# Side-chain changes in a nanobody against a PIN family toxin

The target is a putative toxin-antitoxin system toxin component of the PIN family, from Flavobacterium sp.

Target sequence: MQNLIMQRSSYVLDTNIWISAIISNSFYDLAKIILDHNLKIFICPEMILELEDVLKRSKFKKYLKNTIPFYISEIQKICILEFSETKYNEAPDKDDNYLYDICIETKSILVTGDKLLLTYISNPLVITISRNDFFKLISRL

Starting nanobody, numbered sequentially along the chain: QVQLQESGGGLVQAGGSLRLSCAASGNTFIFDNYGWYRQAPGKEREFVAAINYIGSTLYADSVKGRFTISRDNAKNTVYLQMNSLKPEDTAVYYCASVYYGYWGQGTQVTVSS

In silico complex, binder last:
């Protein structure tokens, strides 16, 4: 098999990566890393809906420096919107199937803080790395 | 690019054991998933086992309880311990890098009855 092409150079950031950046006032730092290194970040509609739903919770209101539509718009400008057919259904928790599906379809690395996703392989083709390992990887670019 | 070199294959009697090794070299990706696949004559290549960078594993049903995949990140080496071997395990075994979508040259395992 010829593999001359393909380092995987694209990523899917679990919604909690974005939420953490927003509430800790590091959203622009994350955006700058993505843009400066010309990273391909995929996002799907399910992730956008989850972001909106979580950010609306009252406990986060005082941490938001901008409106929710502003953050969603900025994320969509930074990311590539993709859809995936749900033909795989292989995530450890079926509520996460859309993450696996988009990662398989786009050949992307899944970046997550979720220990279940990091420690349990249900599909060998999905490479999953922690948030800290993602930033270590990018710092070497 | 990555180089994958399998070794440890050979002829063994049914019920016996073998340990395959896969040395990864070149431009390795430290967070890669590695896998073992096998191909018997006239059959399609099939999944055997996979391991991620933190040591979590996945096995095909046909080998669960008999095969163990492991990795030594310091040596960039992946292993497949094969116990209780059966004639139907006879195949060329390939090591694979998921990040690169690349296979090694393969190592022949032959299990005689």
């Amino acid at each position: 098999m010829q593999n001359l092409i393909m380092q995987r150079s694209s990523y899917v950031l679990d919604t909690n990566i974005w939420i953490s950046a927003i509430i800790s006032n590091s959203f622009y730092d994350l955006a700058k890393i993505i843009l400066d290194h010309n990273l391909k970040i995929f996002i799907c509609p399910e992730m956008i809906l989850e972001l909106e739903d979580v950010l609306k919770r009252s406990k986060f209101k005082k941490y938001l420096k901008n409106t929710i539509p502003f953050y969603i718009s900025e994320i969509q400008k930074i990311c590539i919107l993709e859809f995936s057919e749900t033909k795989y259904n292989e995530a450890p928790d079926k509520d996460d199937n859309y993450l696996y599906d988009i990662c398989i379809e786009t050949k992307s690395i899944l970046v997550t803080g979720d220990k279940l996703l990091l420690t349990y392989i249900s599909n060998p083709l999905v490479i999953t790395i922690s948030r800290n390992d993602f930033f270590k990887l990018i710092s070497r670019l | 690019q990555v180089q994958l070199q399998e070794s440890g294959g050979g002829l063994v009697q049914a019920g016996g054991s073998l340990r395959l090794s896969c040395a990864a070299s070149g431009n390795t990706f430290i967070f890669d998933n590695y896998g073992w696949y096998r191909q018997a004559p006239g059959k399609e290549r099939e999944f055997v086992a996979a391991i991620n960078y933190i040591g979590s594993t996945l096995y095909a049903d046909s080998v669960k309880g008999r095969f163990t995949i492991s990795r030594d990140n310091a040596k960039n080496t992946v292993y497949l311990q094969m116990n209780s071997l059966k004639p139907e395990d006879t195949a060329v075994y390939y090591c694979a890098s998921v990040y690169y979508g690349y296979w090694g040259q393969g190592t022949q395992v032959t299990v005689s009855s």

All structures and binding effects here are computed predictions that only experiments could confirm.

## 1. Variant I30V/L58F/Y99D

I30V/L58F/Y99D comes out far behind the starting design in the prediction, with no reliable pose. In CDR3, Y99 rests against target Q7, R8, I109 and I127, and a short, charged aspartate probably suits those isoleucines poorly. The other two changes may share the blame.

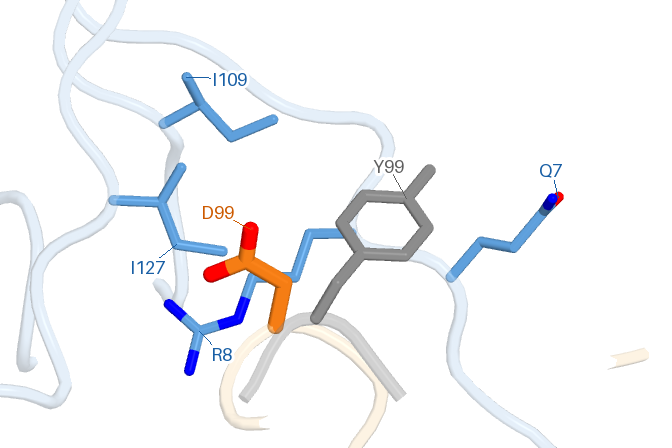
Y99D is overlaid on the earlier pose, with the old side chain gray, the new one orange and target Q7, R8, I109 and I127 blue. Only one of the repeated predictions is pictured each time, with dashes for its possible hydrogen bonds; only those that persist from model to model count as bonds in the text.

## 2. Variant L58K

L58K comes out ahead in the prediction and becomes the running best. In CDR2, leucine lies against target I121 and P124. Lysine keeps both contacts and also reaches target S122, hydrogen bonding to its backbone. Its long carbon chain seems to stand in for leucine while its tip adds a polar contact.

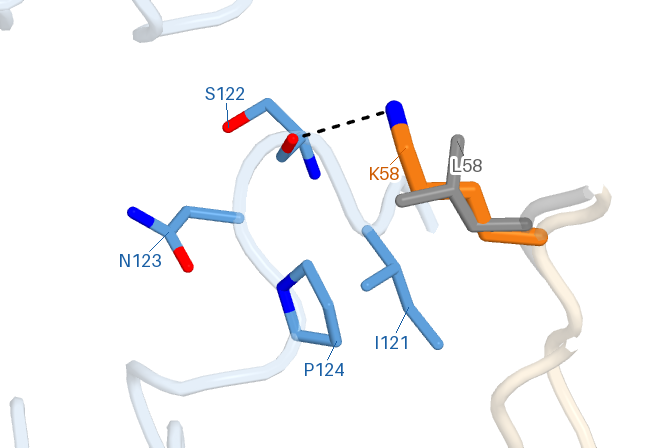
L58K is shown beside target I121, S122, N123 and P124.

## 3. Variant D32F

The prediction puts D32F far behind the running best. Either side chain at this CDR1 position only grazes target I127, but the pose shifts, and binder N33 loses its contact with I127 and its hydrogen bond to the target P124 backbone. The ring apparently unsettles a useful neighbor.

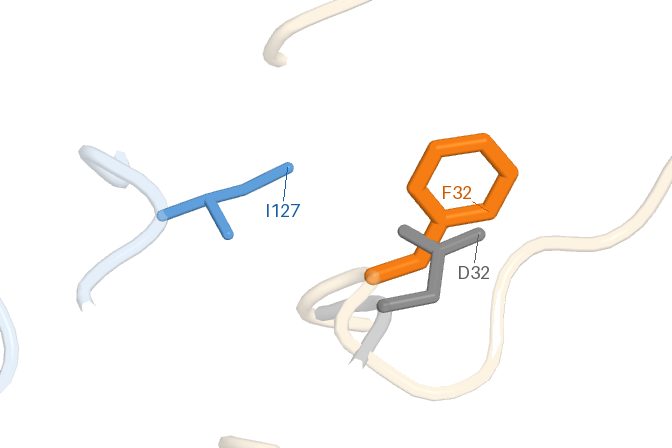
D32F is shown near target I127.

## 4. Variant N33A/N52P/Y53R/S56N

N33A/N52P/Y53R/S56N falls far behind in the prediction and cannot be placed with confidence. All four original side chains hydrogen bond to target backbone: N33 to P124 and V126, N52 to L118, Y53 to S130, and S56 to T119. Such bonds need precise geometry, which replacing them together probably destroys.

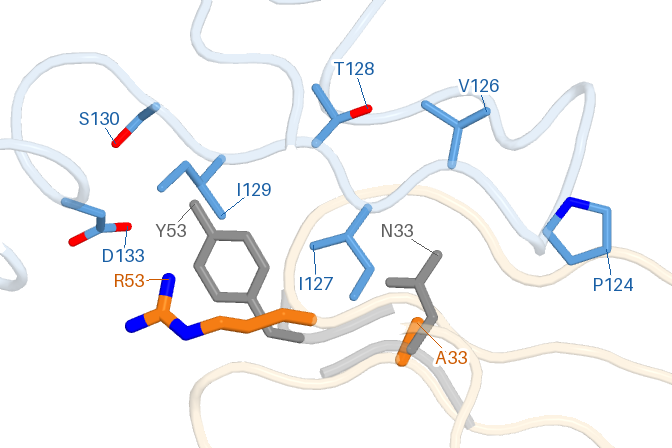
Y53R and N33A are overlaid on the earlier pose near target P124, V126, S130 and D133.

## 5. Variant F31I/Y53L/Y100S/G101L

With F31I/Y53L/Y100S/G101L, the design lands far behind in the prediction, its pose uncertain. F31 in CDR1 and Y53 in CDR2 both press on target I129 and D133, and F31 also meets target L137. Binder Y100 and G101 make little contact, so the loss of the rings at 31 and 53 is the likelier cause.

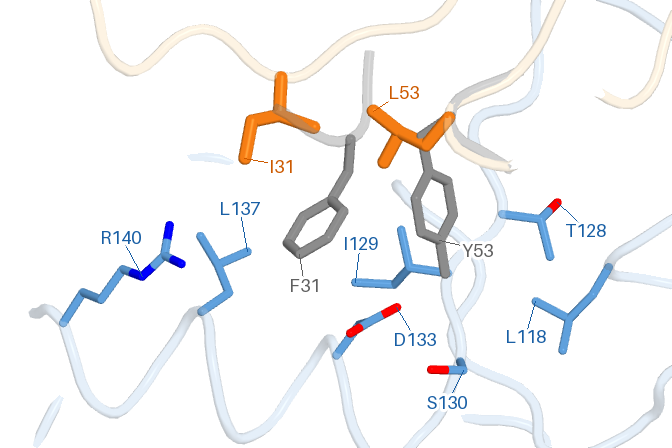
Y53L and F31I are overlaid on the earlier pose beside target I129, S130, D133 and L137.

## 6. Variant N52I/Y53L/K58V

N52I/Y53L/K58V comes out far behind in the prediction, without a dependable pose. These purely hydrocarbon CDR2 side chains cannot make the old hydrogen bonds to target L118, S130, D133 and S122. Hydrophobicity alone appears to be a poor substitute.

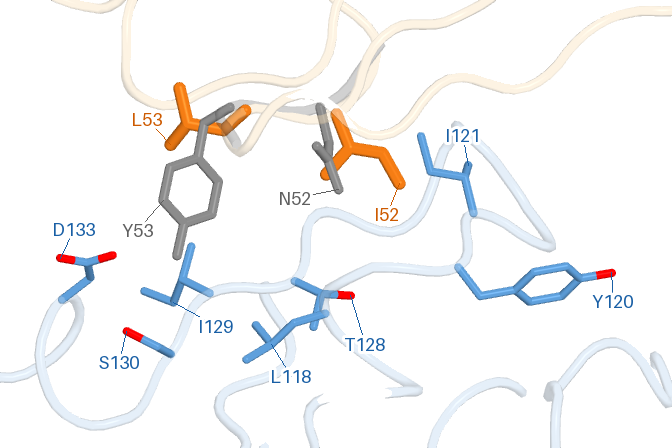
Y53L and N52I are overlaid on the earlier pose near target L118, I121, S130 and D133.

## 7. Variant F31W/A50M/S56D

The prediction leaves F31W/A50M/S56D far behind and gives it no trustworthy placement. Binder F31 already meets target I129, D133 and L137, and A50 in CDR2 sits against target P124, so larger residues may crowd both sites. S56D also brings a charge to where serine bonds to the target T119 backbone.

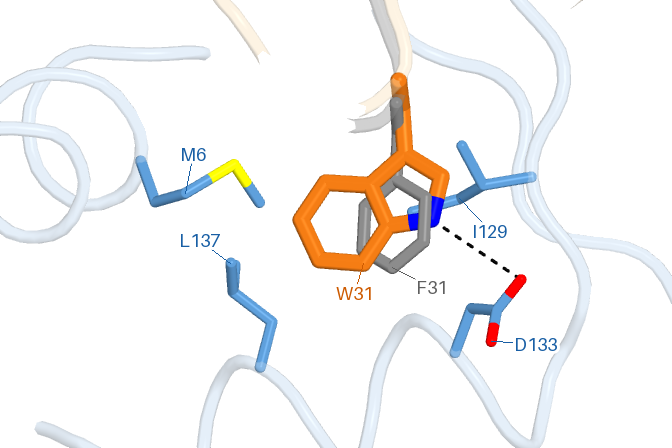
F31W is shown with target M6, I129, D133 and L137.

## 8. Variant Y53H/V98I/G101L

Y53H/V98I/G101L ends up far behind in the prediction. Histidine still touches target I129 but loses tyrosine's hydrogen bonds to S130 and D133. In CDR3, I98 adds a bond from its backbone to target R8, and L101 reaches target K107. These gains seem unable to offset the loss at binder position 53.

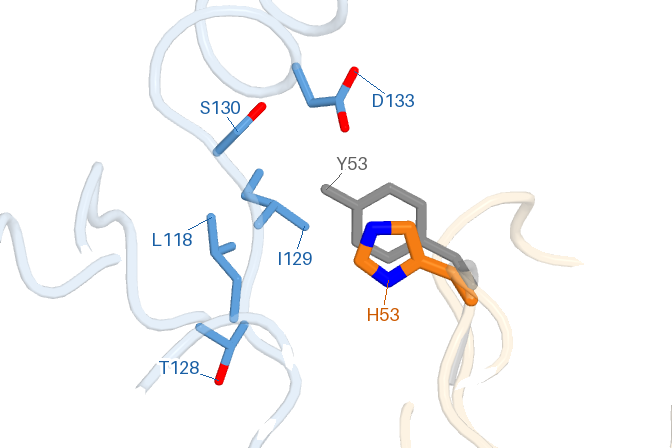
Y53H is shown beside target I129, S130 and D133.

## 9. Variant D32Y/N52H/Y53L

D32Y/N52H/Y53L trails far behind in the prediction, with no convincing pose. It puts a ring at binder position 32, as D32F did, and replaces the CDR2 side chains that bond to target L118, S130 and D133. Any of these could contribute.

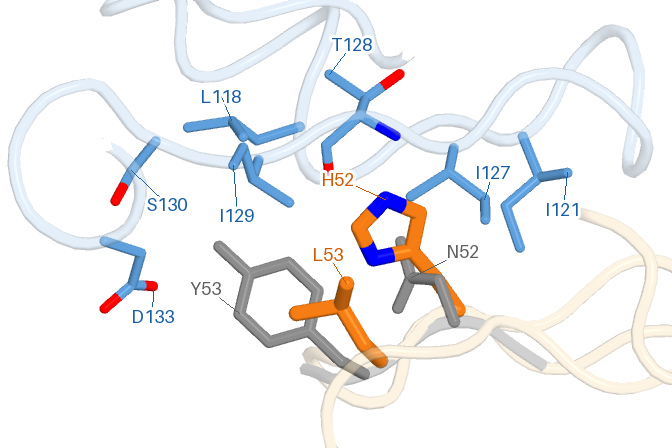
Y53L and N52H are overlaid on the earlier pose near target L118, I121, S130 and D133.

## 10. Variant Y53M

Y53M comes out far behind in the prediction, and this single change is enough to leave the pose unresolved. Methionine offers neither a flat ring for target I129 nor a hydroxyl for S130 and D133. Losing this tyrosine could therefore explain much of the outcome in every earlier variant that replaces it.

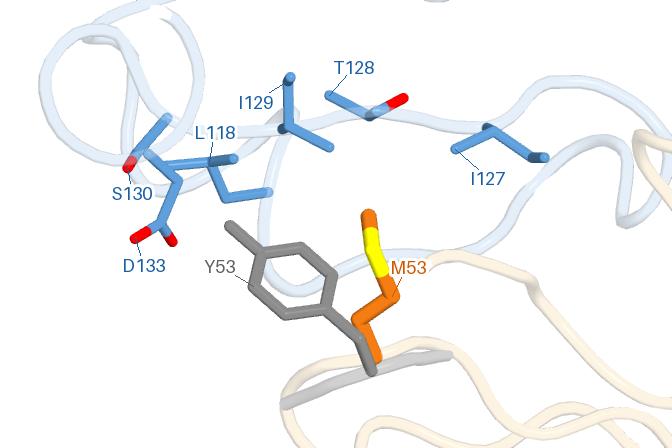
Y53M is overlaid on the earlier pose beside target I129, S130 and D133.

## 11. Variant S56G/V98I/Y99F

S56G/V98I/Y99F comes out ahead in the prediction, and all three changes join K58 in the running best. Binder F99 gives up tyrosine's hydrogen bond to target S9, keeps I109 and I127, and adds K107 and S108, bonding to K107 through its own backbone. Binder I98 meets target P124 and L125, where valine met L125 and I127, while G56 loses serine's bond to target T119.

The pose also shifts, bringing CDR1 against target Q2 and I5. The benefit may lie in this overall fit, and no single change can be credited.

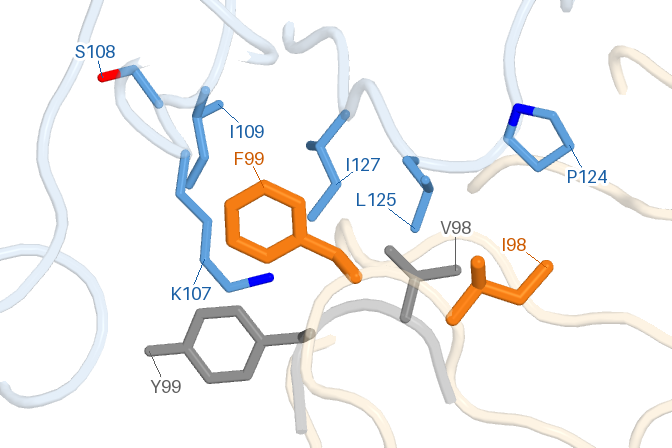
Y99F and V98I are shown with the old binder overlaid on the new pose, near target K107, I109, P124, L125 and I127.

## 12. Variant N27L/I30Q/T57Y/I98F

N27L/I30Q/T57Y/I98F moves ahead in the prediction and becomes the running best. In CDR1, L27 settles against target M1, which asparagine only brushed, while Q30 keeps isoleucine's contacts with target Q2. In CDR2, Y57 leans on target Y120 and forms backbone-to-backbone hydrogen bonds with T119 and I121, which threonine scarcely touched. Binder F98 stays on target P124 and L125. Fuller coverage of nonpolar surface is a plausible explanation.

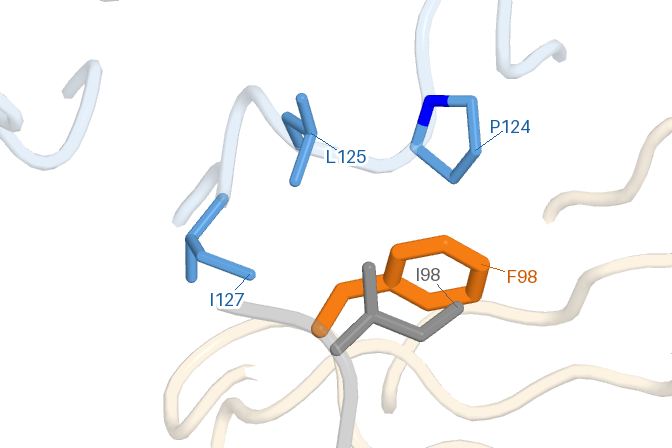
I98F is shown beside target P124, L125 and I127.

## 13. Variant F31Y/A50M/Y100V

F31Y/A50M/Y100V drops far behind in the prediction and lacks a reliable pose. Binder F31 sits among target M6, I129, D133 and L137, a largely nonpolar site that may not accommodate a hydroxyl. A50M could again crowd target P124, whereas binder Y100 has only a glancing contact with target I5 to lose.

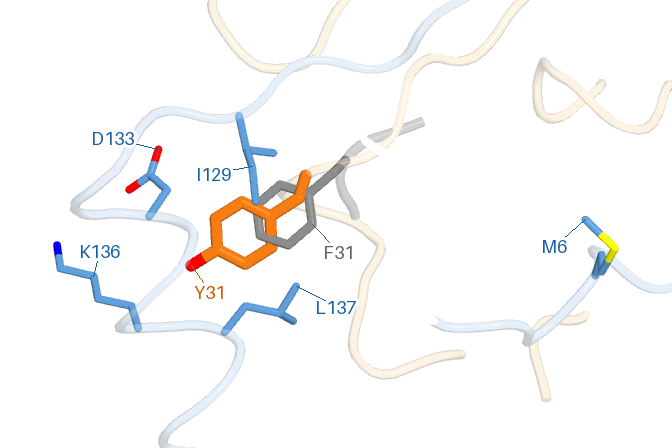
F31Y is shown with target M6, I129, D133, K136 and L137.

## 14. Variant T28I/Q30I/Y57T

T28I/Q30I/Y57T comes out about level in the prediction, so the running best stays. Binder positions 28 and 30 bond to target Q2 through their backbones, and these bonds survive. Threonine at 57 loses the tyrosine's contacts at no evident cost. Unless T28I compensates for the two reversions, variant 12 probably owes more to N27L or I98F.

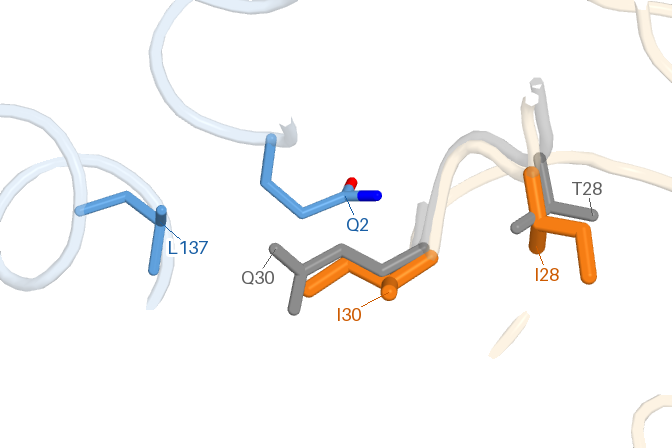
Q30I and T28I are shown with target Q2 and L137.

## 15. Variant Q30P/Y57T/F99K

The prediction places Q30P/Y57T/F99K behind the running best. Lysine gains a hydrogen bond to target S9 and keeps I127, but loses phenylalanine's contacts with I5 and I109. Proline has no backbone NH, and the bonds from binder positions 28 and 30 to target Q2 both disappear. Since Y57T seems tolerated in variant 14, the other two changes are the stronger suspects.

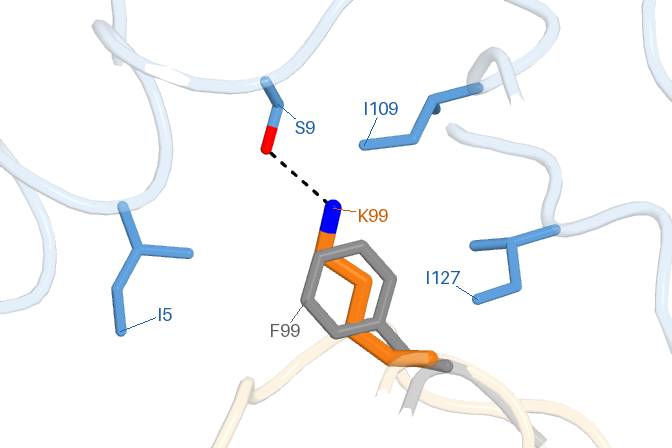
F99K is shown beside target I5, S9, I109 and I127.

## 16. Variant G26R/N52G/G56R/F98L

G26R/N52G/G56R/F98L comes out far behind in the prediction, with its placement in doubt. N52G removes the side chain that bonds to target L118 and touches I121, and arginine at binder position 56 may crowd that same stretch. F98L takes a ring off target P124 and L125, while binder G26 has no lasting contact to lose. Their effects cannot be separated.

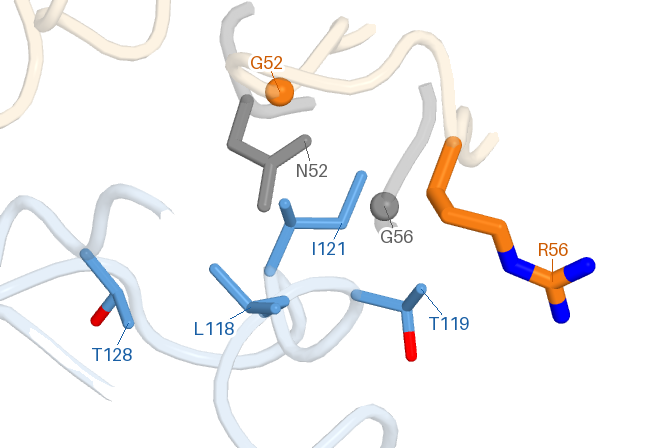
G56R and N52G are shown near target L118, T119, I121 and T128.

## 17. Variant F29W/N33Q/I54S

F29W/N33Q/I54S falls far behind in the prediction. Tryptophan keeps target I5 and I109 but loses M6, glutamine keeps the bond to target P124 but loses V126, and serine retains little of isoleucine's contact with target L118. The unchanged binder Y53 also loses its contact with target I129 and its bond to the S130 backbone, which may explain the size of the drop.

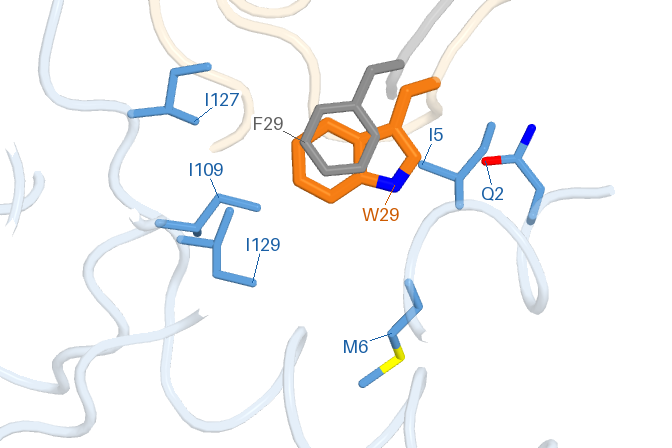
F29W is shown with target I5, M6 and I109.

## What this target wants from a binder

The best design overall is variant 12, which carries N27L/I30Q/S56G/T57Y/L58K/V98F/Y99F relative to the start and comes out far ahead of it in the prediction.

Final sequence: QVQLQESGGGLVQAGGSLRLSCAASGLTFQFDNYGWYRQAPGKEREFVAAINYIGGYKYADSVKGRFTISRDNAKNTVYLQMNSLKPEDTAVYYCASFFYGYWGQGTQVTVSS

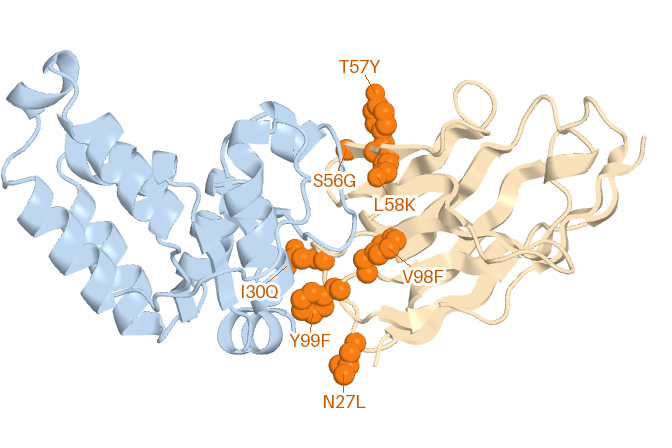
The whole final complex is shown with the target pale blue, the binder pale orange and the side chains that differ from the start as orange spheres.

The predictions favor a binder that combines hydrogen bonds to exposed target backbone with close nonpolar contact. The clearest evidence is for tyrosine at binder position 53, facing target I129, S130 and D133, and lysine at 58, reaching target S122. Binder N33 and N52 also appear worth keeping for their bonds to target backbone, although they are only ever changed in combination.

Around these, the favored design places phenylalanines at 29, 31, 98 and 99 against target I5, M6, I109, P124, L125, I127, I129 and L137. It has leucine at 27 against target M1, and small residues at 50 and 56. Binder positions 28, 30 and 57 seem more forgiving, perhaps because their hydrogen bonds use the backbone.

The predictions argue most directly against replacing binder Y53 or putting a ring at 32. With less certainty, they also disfavor changing binder F31, enlarging A50, and placing proline at 30 or a charge at 56 or 99.